# Substitutions in a nanobody against CutA

The surface this nanobody covers on CutA, a divalent-cation tolerance protein from Cyanobacteriota, combines two helices, strands bearing aromatic and acidic side chains, and neighbouring loops. One loop, rich in hydroxyl-bearing residues, also offers its backbone for hydrogen bonding.

Target sequence: MADNAILALTTEANQALAEQLATALLERELAACVALKPVHSLYRWQGRIERSDEVQILIKSHPACGAALEEAVHSLHSYSTPQWLVWSAQAGEAYAAWMSECCAIS

Starting binder: QVQLVESGGGLVQPGGSLRLSCAASGFTLSSYGMTWVRQAPGKGPEWIAVILRSGSTYRTDSTKGRFTISRDNAKNTLYLQMTSLKPEDTALYYCAHVGFHGRWLAYRGPGTQVTVSS

In silico complex, binder last:
Amino acid sequence: MADNAILALTTEANQALAEQLATALLERELAACVALKPVHSLYRWQGRIERSDEVQILIKSHPACGAALEEAVHSLHSYSTPQWLVWSAQAGEAYAAWMSECCAIS
Amino acid sequence: QVQLVESGGGLVQPGGSLRLSCAASGFTLSSYGMTWVRQAPGKGPEWIAVILRSGSTYRTDSTKGRFTISRDNAKNTLYLQMTSLKPEDTALYYCAHVGFHGRWLAYRGPGTQVTVSS
């Protein structure tokens, strides 16, 4: 079974910004579903370990949307250097069909 | 040298208006998401508005309809237009760009004081 979905992971500074980004992606038909989850991040910055509360953003989309999705997230994201991790996945047949209907492939 | 300098604050009566400015040098404002943040005495910083690289904006619910963020790319300057000011808007206001991993601000200015009282 070939991979028929992509997943992309990023974070935003708070729930309102995360919802704004998610809504814009859905309205542009660049994603079928965007899941939001509070996350507590620890990360290295200027020789120290820093911490912040963020909102994790999991984007579920069609493989054909990959380049357009990345471009849109870059322009719509509040961070200068947003997290951007992307991978391929196998979605169940009915879910994949639904995702194809939600995404602007042409 | 990267620098952000805020201006336009002051003492204003309730119901009044102010326009805050944030002049940037050493970098191009439109290449970053830019934000206005306020900090009242004894309180943590509060994001109040953001303008994204796309030009889209977001405003916090508590100031919805009263504060408008904008930028002038030719002047490399960020603005916050404030109207219908209330005593609870009293704070140090500063502009910043958001780095990565949340609310850590890579650069910010020293701020401009806004005081709303009769």

Numbering is sequential along each chain and follows no antibody scheme. All structures and outcomes here are computed, not measured. Each candidate is made from, and compared with, the best design so far, called the template.

## Y58T and W104R

With Y58T and W104R in place, the binder is predicted to bind worse. Binder Y58, in CDR2, lies against the target's helical A16, L17 and Q20, while W104 in CDR3 has no steady partner. Threonine may cover the helix less well, but the candidate cannot be placed reliably, and the pair leaves the cause open. The template stays.

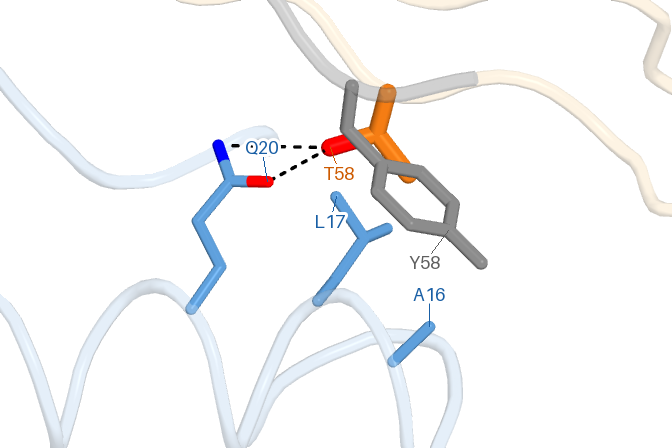
Y58T beside target A16, L17 and Q20, with the old side chain gray, the new one orange and target residues blue. These views use one predicted model apiece and draw its polar contacts as dashes; the discussion ignores those that don't recur across predictions.

## V98W

The V98W variant has about the same predicted affinity. Binder V98, in CDR3, rests on target Y79 and hydrogen-bonds to S80 through its backbone. Tryptophan keeps these contacts and also reaches target A13, L17 and S78. The wider contact brings no evident benefit, and valine stays.

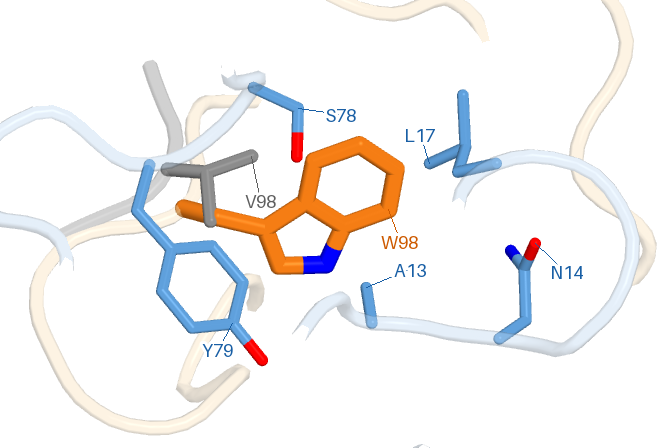
V98W with target A13, L17, S78 and Y79.

## G102P

Introducing G102P is predicted to impair binding. The backbone of binder G102, in CDR3, hydrogen-bonds to target Y79. Proline has no amide hydrogen and restricts backbone angles, so it could disturb that bond or the loop's shape, though its own contacts are uncertain. Glycine is kept.

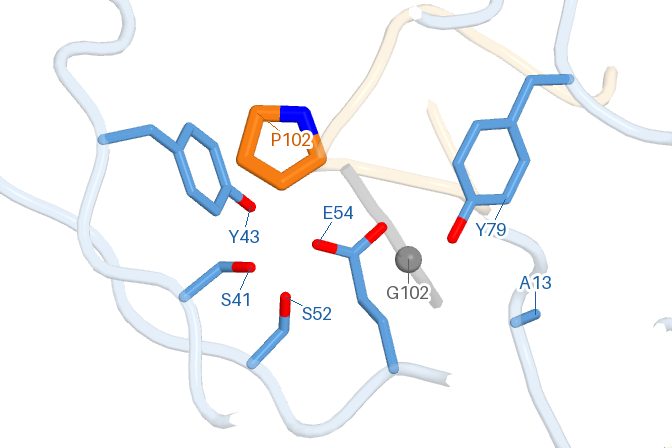
G102P laid onto the template's pose, near target Y43, S52, E54 and Y79.

## V50Y and R53Q

With V50Y and R53Q in CDR2, the binder is expected to bind worse. Binder V50 only grazes target L17 and S78, whereas R53 hydrogen-bonds to the backbone of target H74, H77, Y79 and S80. Glutamine may be too short to span those groups, or tyrosine may crowd the interface. No dependable model of the complex emerges, and neither substitution is kept.

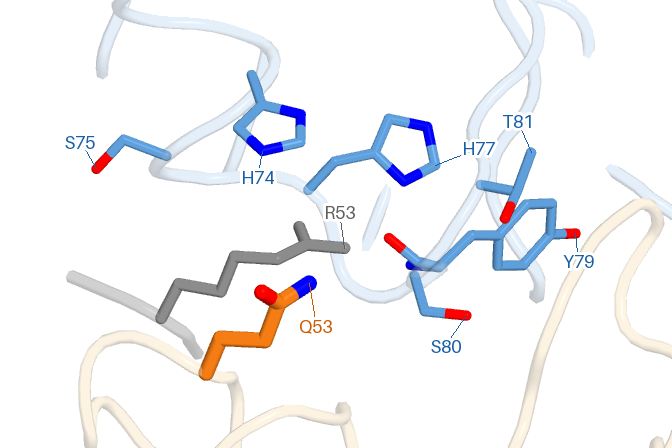
R53Q beside target H74, H77, Y79 and S80.

## R53G

The R53G variant loses predicted affinity. Its placement is uncertain, but glycine has no side chain to replace arginine's bonds to the target backbone. Because this substitution comes alone, it suggests that binder R53 matters in its own right. The template is unchanged.

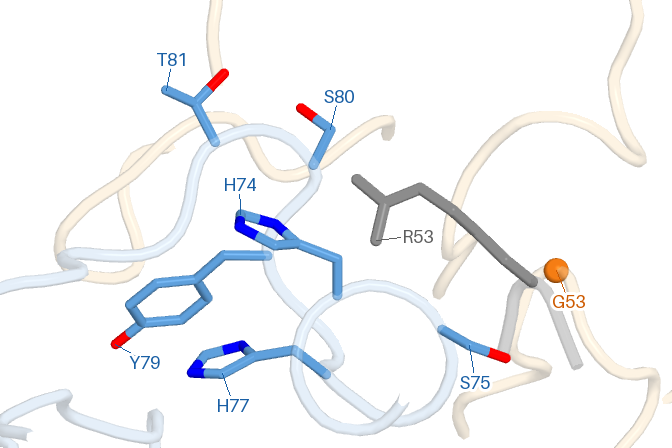
R53G with target H74, S75, H77, Y79, S80 and T81.

## G99I and H101M

Introduced together into CDR3, G99I and H101M are predicted to weaken binding. Binder G99 pairs backbone to backbone with target S80 and T81. Binder H101 sits against target Y43 and E54, hydrogen-bonds to E54, and bonds to S52 through its backbone.

Isoleucine could obstruct the close approach that glycine permits, and methionine cannot donate histidine's hydrogen bond to a carboxylate. Either might explain the loss, but the new contacts are unresolved. Both are dropped.

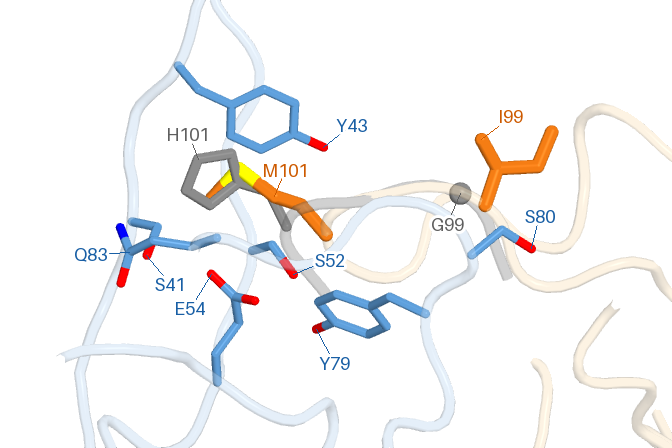
G99I and H101M among target Y43, S52, E54, Y79 and S80.

## R53Y

With R53Y in place, modelled binding is worse. Tyrosine is large, but its rigid ring and single hydroxyl probably cannot serve several target backbone groups as arginine's guanidinium does. The candidate finds no reliable position on the target, and arginine stays.

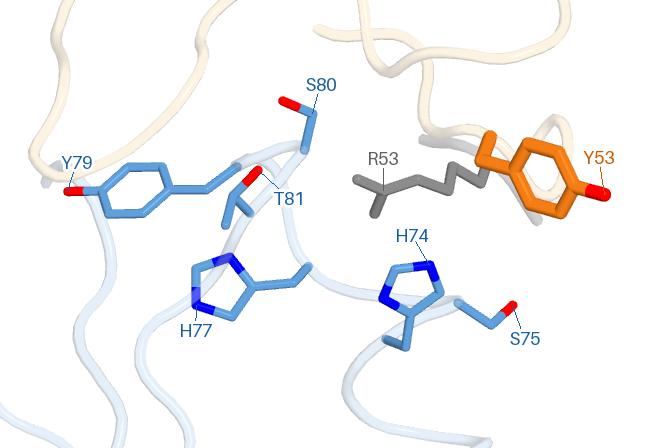
R53Y near target H74, H77, Y79 and S80.

## R53K and F100G

The variant carrying R53K and F100G shows a predicted loss of affinity. Lysine keeps the charge of binder R53 but offers fewer hydrogen-bond donors. Glycine removes the CDR3 ring that nestles against target Y43, W45 and T81. Both changes could be costly, but the geometry is uncertain and the pair does not test lysine alone. Neither is adopted.

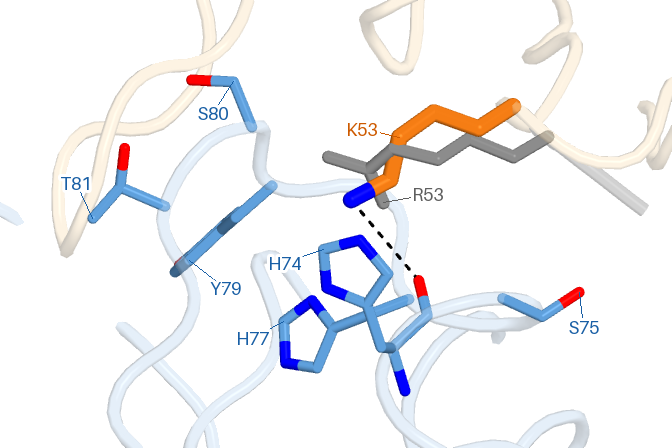
R53K beside target H74, H77, Y79 and S80.

## V98L

Introducing V98L leaves predicted binding about the same. Leucine preserves valine's contact with target Y79 and its backbone bonds to S80, and adds contact with S78. As with tryptophan, extra hydrophobic bulk seems tolerated but unrewarded, so the template stands.

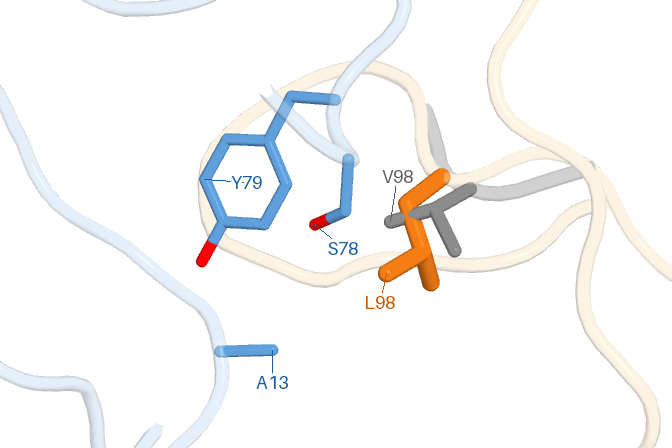
V98L with target A13, S78 and Y79.

## V98G

With V98G in place, the binder is predicted to bind better. Glycine gives up valine's packing against target Y79 and its bonds to S80, and only brushes S78 and S80. Elsewhere, binder R53 gains a backbone bond with target S75 and binder W104 settles against target A13, while binder G102 loses its bond to target Y79.

The local contacts do not explain the gain. Since larger residues make little difference, simple crowding seems unlikely; glycine's flexibility may instead let the loops seat differently. This candidate becomes the template.

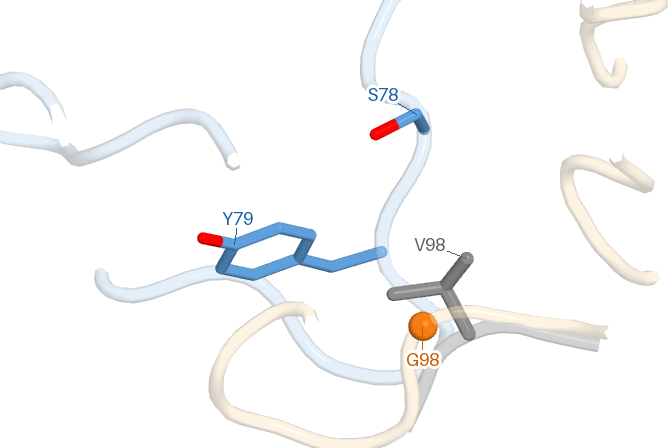
V98G beside target S78 and Y79.

## G33Q and S54T

The variant with G33Q and S54T shows a large predicted loss of affinity. Binder G33, in CDR1, lightly touches target H77 and S78. Binder S54, in CDR2, lies against target S75 and shares a backbone hydrogen bond with it. Both substitutions add bulk where the chains run close and might push them apart, although no trustworthy placement confirms this. Both are set aside.

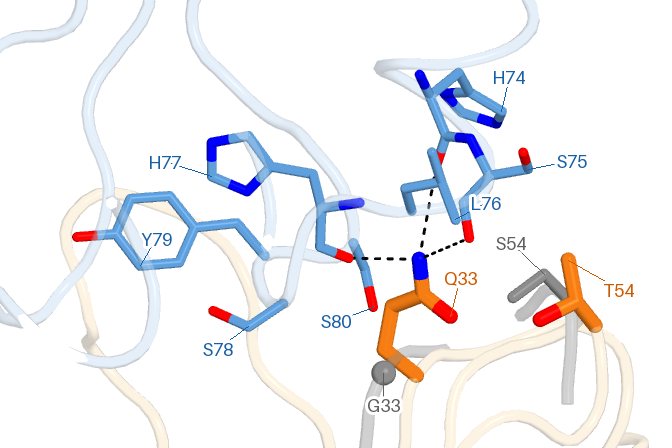
G33Q and S54T along target residues H74 to S80.

## G33R

Introduced alone, G33R is predicted to impair binding severely. The new contacts cannot be assigned, but a long side chain probably lacks room where glycine approaches target H77 and S78. The same reasoning fits G33Q, without showing that S54T is harmless. The template keeps G33.

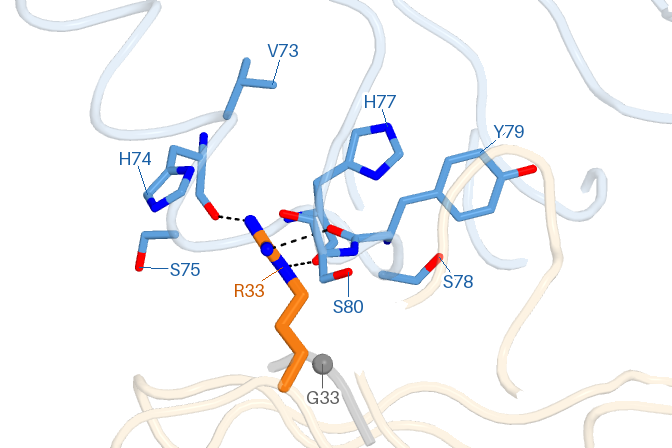
G33R near target H77, S78, Y79 and S80.

## Y107W

With Y107W in CDR3, the binder is expected to bind worse. Both rings rest against target W45, and binder R103 gains contacts with target Y43, W45 and E50. These contacts do not account for the loss, a reminder that touching more of the target need not improve a design. Tyrosine is retained.

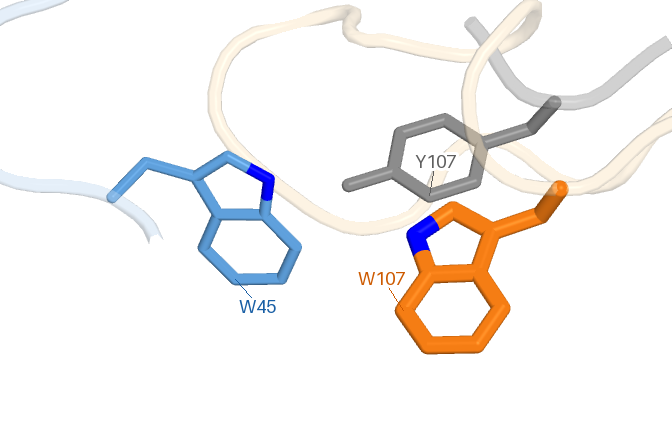
Y107W against target W45.

## Y32T and A106D

The variant with Y32T and A106D gains predicted affinity. Binder Y32, in CDR1, simply leans on target S80. Threonine keeps that contact and adds hydrogen bonds to both the serine's backbone and its side chain, as suits a short hydroxyl-bearing residue facing a polar loop.

At binder position 106 in CDR3, neither alanine nor aspartate makes steady contact in this comparison. The new bonds make Y32T a plausible cause, but neither substitution is tested alone. Both enter the template.

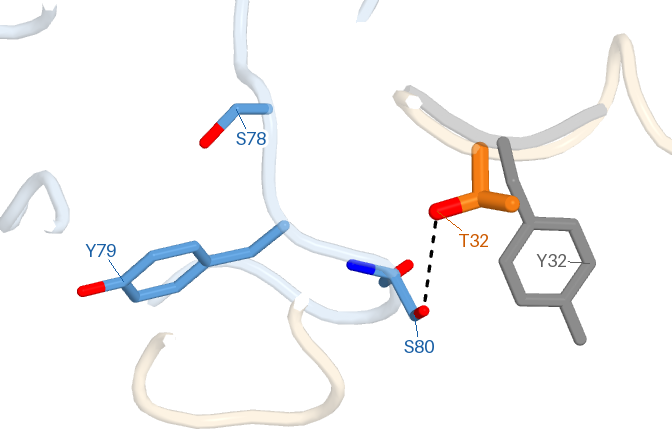
Y32T beside target S78, Y79 and S80.

## Y58V

Introducing Y58V is predicted to improve binding. In the current template, binder Y58 packs only against target Q20, whereas valine meets A16, L17 and Q20. Binder G33 also gains a backbone bond with target S78, while framework residue W47 loses contact with target L17.

A compact nonpolar side chain may fit this helix more closely. The similarly shaped threonine tried earlier is more polar, but it also comes with W104R and another template, so the comparison is loose. Y58V is carried forward.

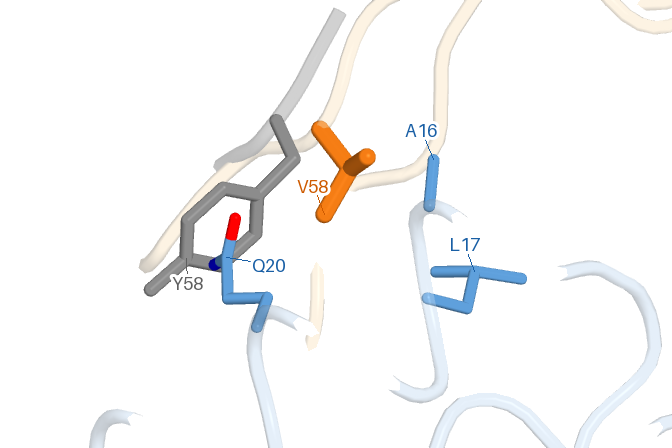
Y58V against target A16, L17 and Q20.

## W104R

With W104R in place, the binder is predicted to bind worse. Binder W104 lies against target A13; arginine trades this for a hydrogen bond to target S78, and neighbouring binder R103 loses its bond to target Y43. The new bond apparently does not repay those losses. W104R may therefore also contribute to the earlier result with Y58T. Tryptophan stays.

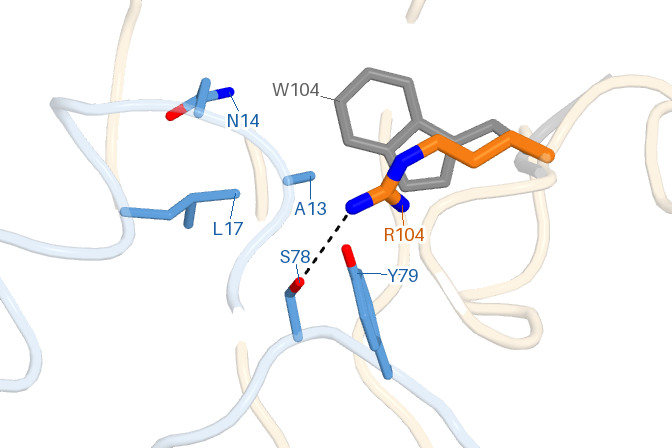
W104R with target A13, N14, L17, S78 and Y79.

## The design with Y32T, Y58V, V98G and A106D

The best design overall carries Y32T, Y58V, V98G and A106D. It is predicted to bind far better than the start, and its interface is modelled with confidence. In this model, binder D106 does hydrogen-bond to target W45, and the bond from binder G102 to target Y79 is present again.

Final binder: QVQLVESGGGLVQPGGSLRLSCAASGFTLSSTGMTWVRQAPGKGPEWIAVILRSGSTVRTDSTKGRFTISRDNAKNTLYLQMTSLKPEDTALYYCAHGGFHGRWLDYRGPGTQVTVSS

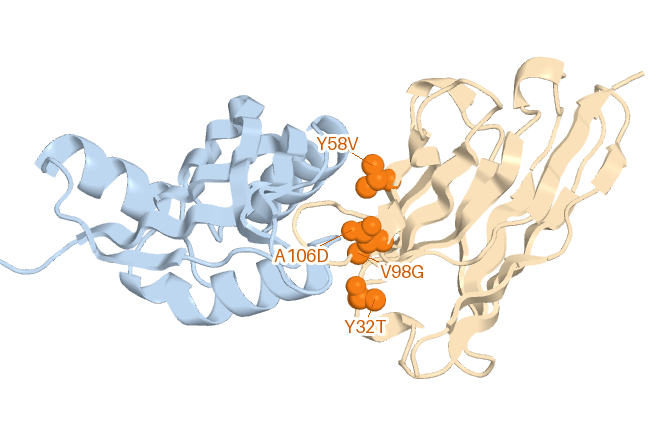
The whole final complex, with the target pale blue, the binder pale orange and side chains that differ from the start as orange spheres.

## What this target wants from a binder

The predictions favor a binder that closely follows target residues H74 to T81 and hydrogen-bonds to their backbone. On the binder, that means arginine at 53, glycine at 33 and 98, and probably glycine at 99. Threonine at 32 adds bonds to the same stretch and is favored together with aspartate at 106.

Around this core, the models favor compact, nonpolar valine at binder position 58 against the target helix, and tryptophan at 104 against target A13. The target's Y43 and W45 are covered by binder F100, H101, R103 and Y107, with H101 bonding to target E54 and R103 forming a salt bridge with target E50. The evidence for keeping binder G99, F100 and H101 comes only from contacts and paired substitutions.

The predictions argue against long side chains at binder position 33, replacing R53, proline at 102, arginine at 104 and tryptophan at 107. Added bulk at 98 earns nothing, so close approach and well-placed hydrogen bonds appear to matter more on this surface than larger side chains.